# Swapping residues in a minibinder for cysteine dioxygenase

The target is cysteine dioxygenase from Mesangiospermae.

Target sequence: MWNPSPTAHSFPPSVLARRSEFRKRKLGLMPSAVRRLLDTCGEVFADGGAGIVPSSEDVDRIMSILDGIDASDVGLTPDMSYFRRGASRGTPVITYLPIRELEQFSMVIFCLPPSGVIPLHDHPGMTVFTKLLFGSMHIKSYDWVNVPQNLAELVNPLQPTSLPPGLRLAKVKRDAIFTAPCRTSVLYPEDGGNLHCFRARTCCAVLDVLGPPYSSARGRDCTYYHDRPYAWFPGGRGEPGSR

Starting binder: MKIKANQEEYEFLKKNGLVKEEDVEILSDEDHDEFLEEEGVKFFFLYIPRDEDGNPIYRWEDL

Computed backbone of the complex, before any changes:
Amino acid sequence: MWNPSPTAHSFPPSVLARRSEFRKRKLGLMPSAVRRLLDTCGEVFADGGAGIVPSSEDVDRIMSILDGIDASDVGLTPDMSYFRRGASRGTPVITYLPIRELEQFSMVIFCLPPSGVIPLHDHPGMTVFTKLLFGSMHIKSYDWVNVPQNLAELVNPLQPTSLPPGLRLAKVKRDAIFTAPCRTSVLYPEDGGNLHCFRARTCCAVLDVLGPPYSSARGRDCTYYHDRPYAWFPGGRGEPGSR
Amino acid sequence: MKIKANQEEYEFLKKNGLVKEEDVEILSDEDHDEFLEEEGVKFFFLYIPRDEDGNPIYRWEDL
């Protein structure tokens, strides 16, 4: 149960993302690499919390384990139905497979058919490891520019947080195609591409470790964003050389 | 690093609480145009999308 709140990172089964059971029989035969990952994450995130970043040594421990994990360790092959484009129209459906969901961290797999998209979203106060198990995908990521201490600086003081936030400036961190095999990536609360969008070029499987997980009860919602180029300003700029 | 903006952009960004004064270098319109052609593709404004009724969209399936 990744995020049970209906207002955050929602995974209804019918439209753009589908929650499915990570096969308990496969997890019950848990390979040693996955068990080591779970045990190490339990240690690293035991005293974690929003905004608490693991030490560089602990980050390296998790990354080293993830770099050694492949799709067979989690019982996935590219020919599974998770990775087929079902309907010929619209955006392909993405399958979400939670491996473990704890208060301190969560571990999940996203299965993307070709052209599958995980929309642009944030990871407030979170450290997230991402391993591309197979496939090729375009990743565009951002970090906030001069992130305010909280959203209160972005809203009218007379009506704090009751109005939707306006535009927020971000800087591109990555805009590239990643093809497995490749190194595990990590993002942090303030760096590493805390906001990202994934677009699969081929079918893809992605293993994520999130510490701490999203939590509506703790105010860590998954928020979705659209982007507009910096050169886009209403008024006197018009359109020449801007888009 | 400082954000390069012309005066109109700086006033917009500051008015909306998106930047602090120390984070911005103000450029002439000509120098700003040159910067945008070379470097400006690195910066984007992000915002929460809204539905047809003007309500923020918070769920993936509603995008």
């Amino acid at each position: 149960m990744w995020n049970p709140s209906p207002t955050a990172h929602s995974f209804p089964p019918s439209v753009l993302a589908r929650r499915s059971e990570f096969r308990k029989r496969k997890l019950g035969l848990m390979p040693s690499a996955v068990r080591r990952l779970l045990d190490t994450c339990g240690e690293v995130f035991a005293d974690g919390g929003a905004g608490i970043v693991p030490s560089s040594e602990d980050v390296d421990r998790i990354m080293s384990i993830l770099d050694g994990i492949d799709a067979s360790d989690v019982g996935l092959t590219p020919d599974m139905s998770y990775f087929r484009r079902g309907a010929s129209r619209g955006t392909p459906v993405i399958t979400y497979l939670p491996i473990r969901e704890l208060e301190q961290f969560s571990m999940v797999i996203f299965c993307l058919p070709p052209s599958g998209v995980i929309p642009l979203h944030d990871h407030p106060g979170m450290t997230v490891f991402t391993k591309l198990l197979f496939g090729s995908m375009h990743i565009k990521s951002y970090d906030w520019v001069n992130v305010p201490q909280n959203l209160a600086e972005l809203v009218n003081p007379l009506q704090p947080t009751s109005l939707p936030p306006g535009l927020r400036l971000a800087k591109v961190k990555r805009d590239a195609i990643f093809t497995a095999p490749c190194r595990t990536s990590v993002l942090y609360p303030e760096d590493g591409g805390n906001l990202h969008c994934f677009r699969a070029r081929t079918c893809c499987a992605v293993l994520d470790v999130l510490g701490p997980p999203y939590s509506s009860a703790r105010g860590r919602d998954c928020t979705y964003y659209h982007d507009r180029p910096y050169a886009w300003f209403p008024g006197g700029r018009g359109e020449p050389g801007s888009r | 690093m400082k954000i390069k903006a012309n005066q109109e952009e700086y006033e917009f960004l500051k008015k909306n609480g998106l930047v602090k004064e120390e984070d911005v270098e103000i450029l002439s319109d000509e120098d700003h145009d040159e910067f945008l052609e070379e470097e400006g593709v690195k910066f984007f404004f992000l915002y929460i999308p809204r539905d047809e009724d003007g309500n923020p969209i918070y769920r993936w399936e509603d995008l």

All structures and changes in binding described here are computed predictions, not measurements.

## Mutant 1

What do Phe12Ile and Phe43Ser do to the starting binder?

Predicted binding is weaker, so neither swap is kept. Binder Phe12 rests against target Phe233, and binder Phe43 against target Val145, Lys171 and Tyr230. The mutant cannot be placed reliably, but losing both rings probably uncovers nonpolar surface.

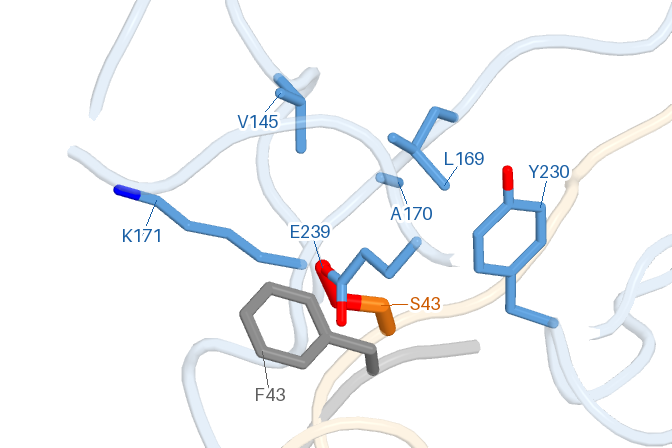
Phe43Ser, old side chain gray and new orange, with target residues including Val145, Lys171 and Tyr230 in blue. Dashes in these pictures mark polar contacts in a single prediction; the text follows the consensus of the predictions, so the two can differ.

## Mutant 2

How does the binder respond to Leu46Pro and Tyr47Leu?

The predicted effect is negative. The original strand residues form backbone hydrogen bonds, Leu46 with target Arg168 and Tyr47 with target His226. The new contacts are uncertain, though proline lacks an amide hydrogen and may disrupt this pairing.

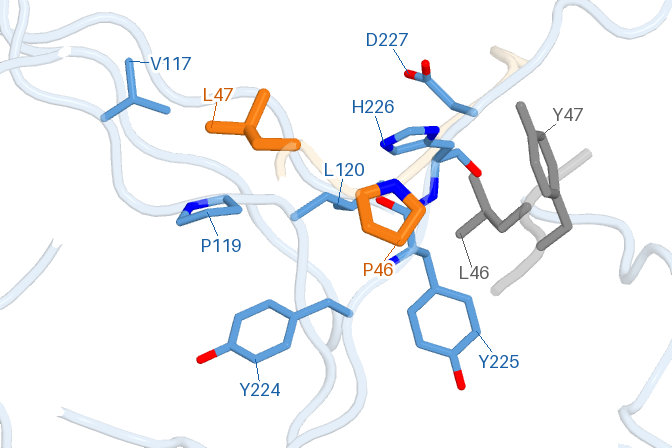
Leu46Pro and Tyr47Leu overlaid on the earlier pose, near target Leu120, Tyr225 and His226.

## Mutant 3

What follows from Ile3Asp and Glu61Gln?

The pair is expected to hurt. Binder Ile3 sits against target Val145, Leu169 and Tyr230, whereas binder Glu61 only grazes target Val15. A carboxylate plausibly suits that greasy patch poorly, although there is no dependable model of the mutant complex.

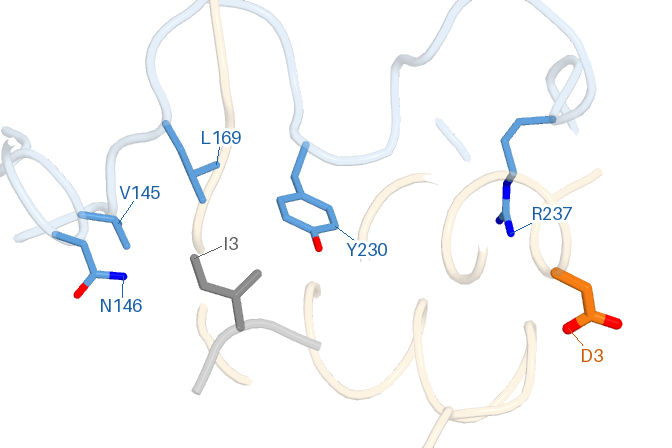
Ile3Asp overlaid on the earlier pose, near target Val145, Leu169 and Tyr230.

## Mutant 4

What happens with Gly17Tyr and Arg50Val, both in binder loops?

Predicted binding weakens. Neither original residue keeps a consistent contact with the target, and the mutant's placement is uncertain, so contacts do not explain the result.

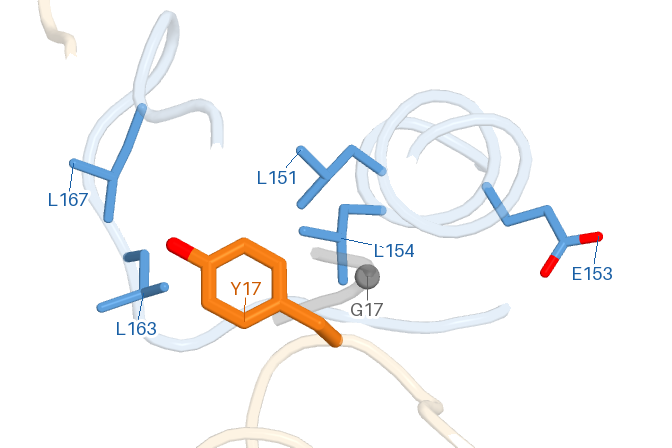
Gly17Tyr with target Leu154, Leu163 and Leu167.

## Mutant 5

How do Pro49Leu and Glu61Met fare?

Their predicted effect is negative. Binder Pro49 lies just past the strand, against target Tyr225 and His226. Its rigid ring may hold the loop in place, but the new arrangement is unresolved and Glu61Met could contribute.

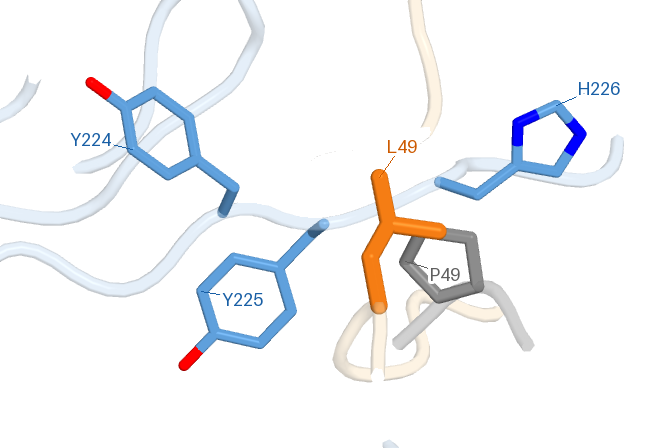
Pro49Leu with target Tyr224, Tyr225 and His226.

## Mutant 6

What comes of combining Phe45Met with Glu61Phe?

Binding is predicted to be weaker. Binder Phe45 reaches from the strand to target Leu167, Leu169, Tyr230 and Phe233. Flexible methionine may fill that space less well than a flat ring, though the mutant's contacts are unclear and the loop swap may also matter.

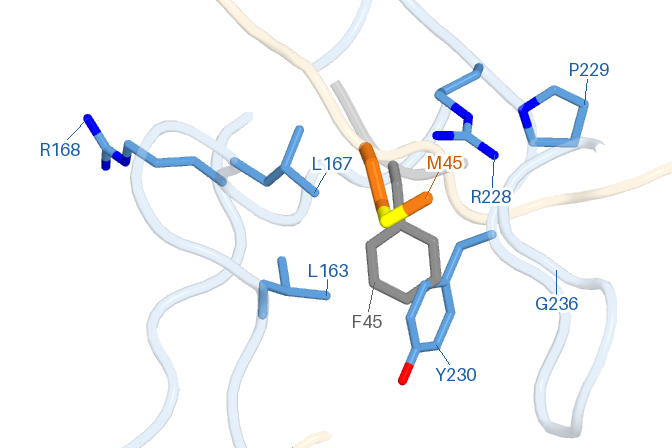
Phe45Met with target Leu167, Arg228 and Tyr230.

## Mutant 7

What is the effect of Glu8Leu and Lys42Trp?

These swaps are expected to hurt. Binder Glu8 skims target Pro234, Gly235 and Gly236, while binder Lys42 forms a backbone hydrogen bond with target Val172. Tryptophan could in principle keep that bond, and without a trustworthy mutant structure the cause stays open.

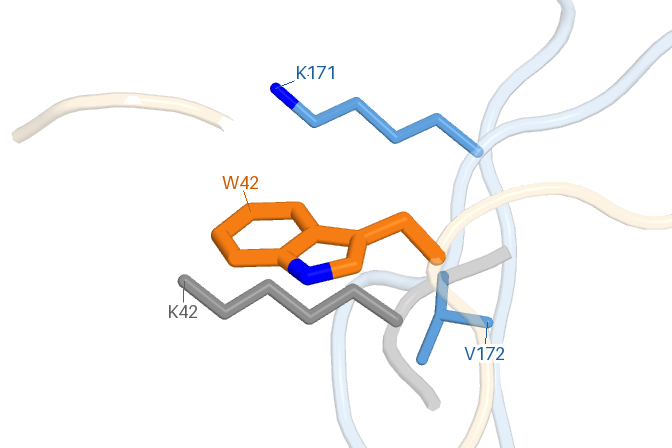
Lys42Trp with target Lys171 and Val172.

## Mutant 8

How does the binder take Leu18Phe and Leu46Phe?

Predicted binding is much weaker. Binder Leu18 only brushes target Leu167, but binder Leu46 occupies a pocket whose walls include target Leu120, Tyr142, Trp144, Leu195 and Tyr225. The mutant has no reliable placement; one inference is that phenylalanine fits this pocket poorly.

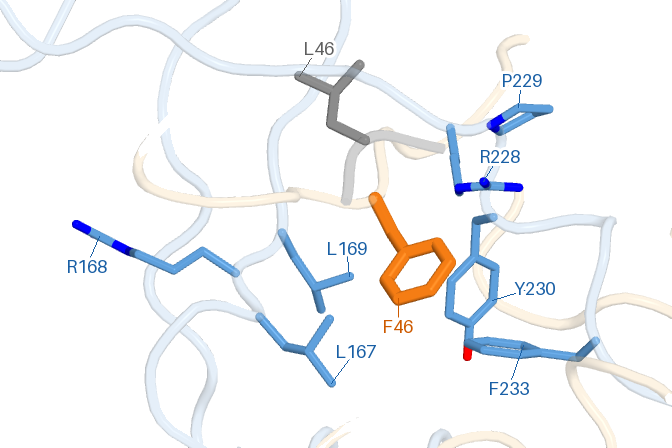
Leu46Phe with target Leu167, Leu169, Tyr230 and Phe233.

## Mutant 9

What do the strand swaps Phe43Asp and Tyr47Gly bring?

The predicted effect is strongly negative. Aspartate puts charge where binder Phe43 meets target Val145 and Tyr230, and glycine removes a ring lying against target Leu167, His226 and Arg228. Both also favor strands poorly, which may add to the loss, though the resulting geometry is uncertain.

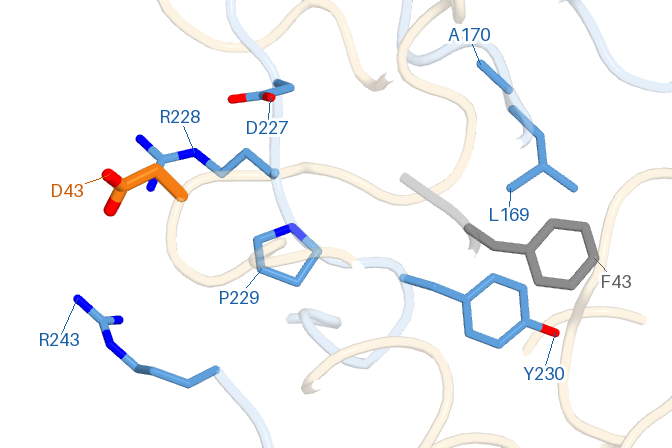
Phe43Asp overlaid on the earlier pose, near target Leu169, Pro229 and Tyr230.

## Mutant 10

Where do Glu8Lys and Asp23Leu leave the binder?

Its predicted binding is far weaker. Binder Glu8 hardly reaches the target, and binder Asp23 has no lasting contact. With no credible placement for the mutant either, contacts cannot account for so large a change.

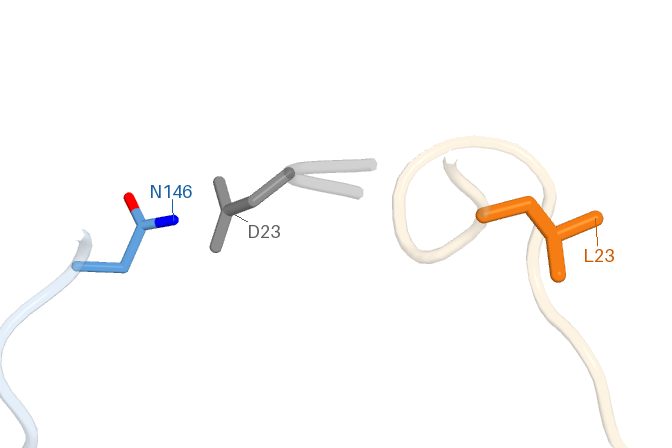
Asp23Leu overlaid on the earlier pose, near target Asn146.

## Mutant 11

What results from Tyr47His and Trp60Arg?

The combination is expected to hurt, leaving the starting binder as the current lead. Binder Trp60 nestles among target residues including Leu16, Ile94, Ile118, Pro119 and Tyr224, a largely nonpolar site that probably disfavors arginine. Histidine may also cover target Leu167 less well than tyrosine. The new contacts are unresolved.

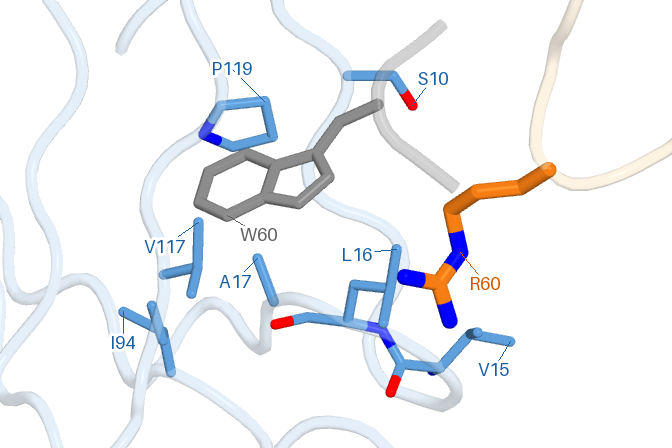
Trp60Arg overlaid on the earlier pose, near target Leu16, Ile94 and Pro119.

## Mutant 12

How do Glu9Ile and Tyr47Phe compare with the current lead?

Predicted binding is essentially unchanged, and the lead stays. Binder Phe47 loses tyrosine's hydrogen bond to target Arg228 but keeps its neighbors and backbone bond, adding target Pro164. Binder Ile9 only grazes target Tyr230, which the glutamate leans on, and binder Leu46 loses target Leu195. The hydroxyl seems dispensable, unless the swaps offset each other.

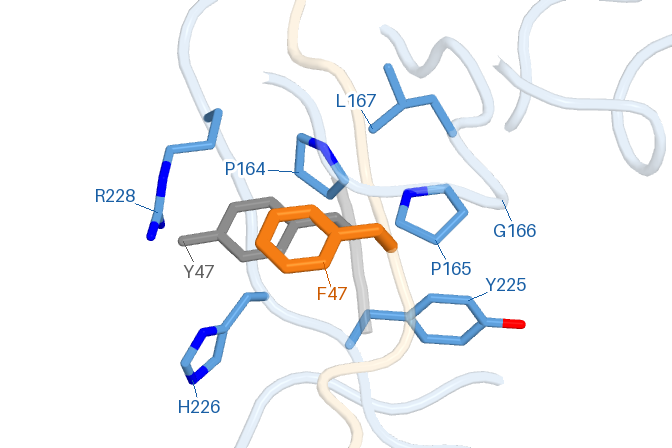
Tyr47Phe with target Pro164, Leu167, His226 and Arg228.

## Mutant 13

What happens with Glu9Met and Phe43Ile?

Predicted binding is much stronger, and this mutant becomes the current lead. From the first helix, binder Met9 keeps target Tyr230 and adds Phe233 and Pro234, suggesting that a long nonpolar chain suits this patch. Binder Ile43 gives up target Val145 and Lys171 but retains its contact and backbone bond with Tyr230.

Elsewhere, binder Tyr47 gains target Pro164 and Asp227, and binder Ile48 gains a backbone hydrogen bond with target Pro165. Neither swap can be credited alone.

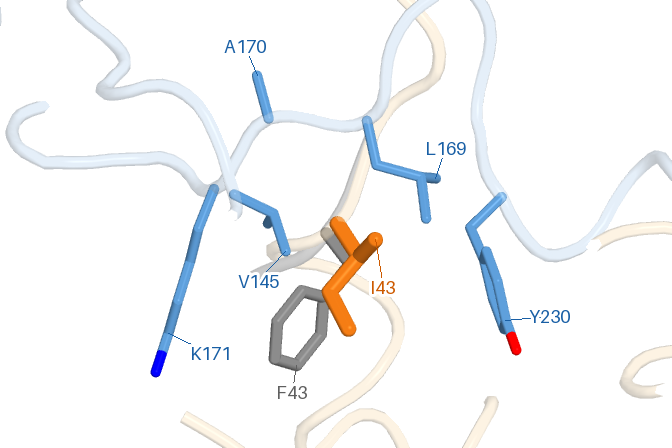
Phe43Ile with target Val145, Lys171 and Tyr230.

## Mutant 14

What do Val19Ile and Leu46Ile do to the current lead?

The predicted effect is negative, so both are dropped. Binder Ile19 remains peripheral. Binder Ile46 keeps the backbone bond to target Arg168 but loses Leu120 and Leu195, perhaps because its earlier branching fits the pocket less well. Binder Ile48 also slips from target Pro165 and Gly166, and binder Tyr58 from target His9.

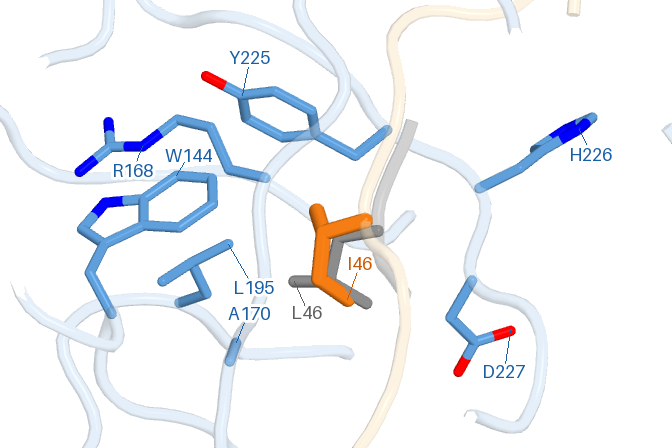
Leu46Ile with target Trp144, Leu195 and Tyr225.

## Mutant 15

How does the current lead respond to Phe12Leu and Ile43Val?

The pair is expected to hurt badly and is not kept. In the lead, binder Phe12 meets target Leu163 and Pro234, whereas its replacement merely brushes target Phe233. Binder Val43 holds target Tyr230 and adds Leu169, yet binder Ile3, Tyr47 and Ile48 lose links to target Val145, Asp227 and Pro165, respectively. Shrinking both side chains may loosen the wider interface.

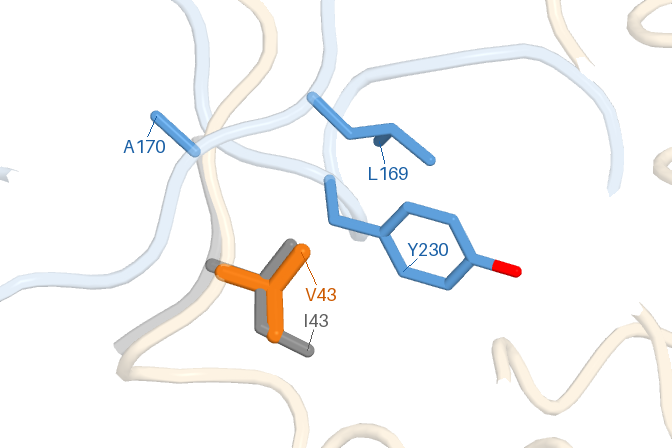
Ile43Val with target Leu169, Ala170 and Tyr230.

## Mutant 16

What comes of His32Phe and Tyr58Lys?

The predicted effect is positive, making this the current lead. In the second helix, binder His32 scarcely reaches target Tyr230, while phenylalanine settles against both Tyr230 and Arg237. Binder Lys58 meets target His9 just as tyrosine does, and binder Tyr47 loses target Asp227. The added aromatic contact plausibly explains the gain, but the swaps are not tested separately.

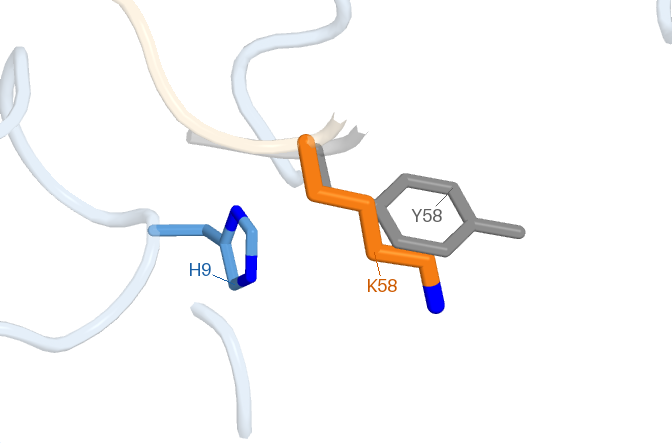
Tyr58Lys with target His9.

## Mutant 17

What follows from Met1Asn and Phe45Gln?

Predicted binding is far weaker, and the lead stands. Binder Met1 lies against target Val145 and Lys171, whereas asparagine finds no stable partner. The binder sits differently: its Gln45 keeps target Leu167, meets Trp232 and hydrogen-bonds to Arg228, but loses Leu169, Tyr230 and Phe233. Its backbone bond moves from target Arg228 to His226. Polar amides seem poor substitutes for these nonpolar contacts.

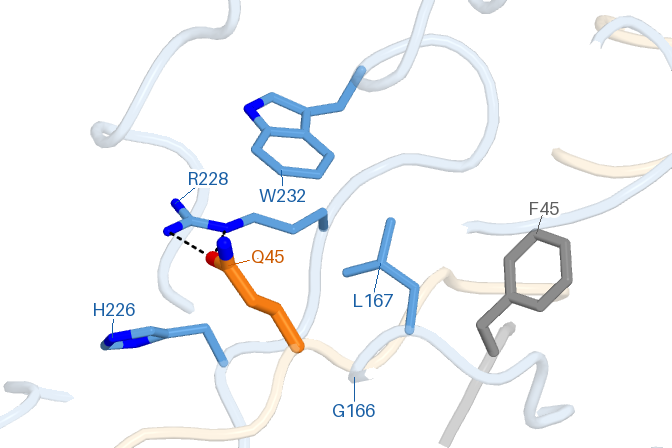
Phe45Gln, with the old binder overlaid on the new pose, near target Leu167, His226, Arg228 and Trp232.

## What this target wants

The best design overall is mutant 16, carrying Glu9Met, His32Phe, Phe43Ile and Tyr58Lys. Its predicted binding is much stronger than the starting binder's, and its interface is modelled with confidence.

Final binder: MKIKANQEMYEFLKKNGLVKEEDVEILSDEDFDEFLEEEGVKIFFLYIPRDEDGNPIKRWEDL

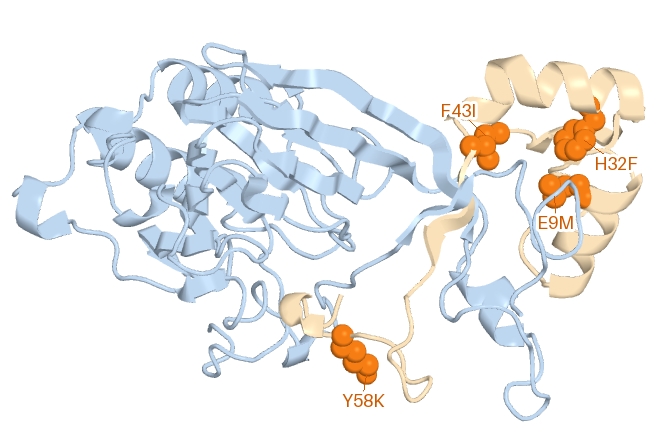
The final complex, with the target pale blue, the binder pale orange and side chains that differ from the start as orange spheres.

Because the swaps come in pairs, preferences at single positions are inferences. The predictions favor a binder segment at positions 42 to 48 that hydrogen-bonds to the target's backbone and presents well-fitted nonpolar side chains. These include isoleucine at 43, phenylalanine at 45, leucine at 46, and tyrosine or phenylalanine at 47. Binder Phe44, never varied, lies against target Tyr142 and Pro229.

Around that strand, they favor binder Met9, Phe12 and Phe32 covering the target's Tyr230 to Arg237 loop, where binder Asp33 supplies a salt bridge to target Arg237. They also favor keeping binder Met1 and Ile3 against target Val145, binder Pro49 against target Tyr225, and binder Trp60 in its separate nonpolar site.

They disfavor proline or glycine in the strand, charged or small polar residues at the nonpolar contacts, and reshaping binder Leu46. Greasiness alone appears insufficient, since even conservative pairs of nonpolar swaps weaken predicted binding.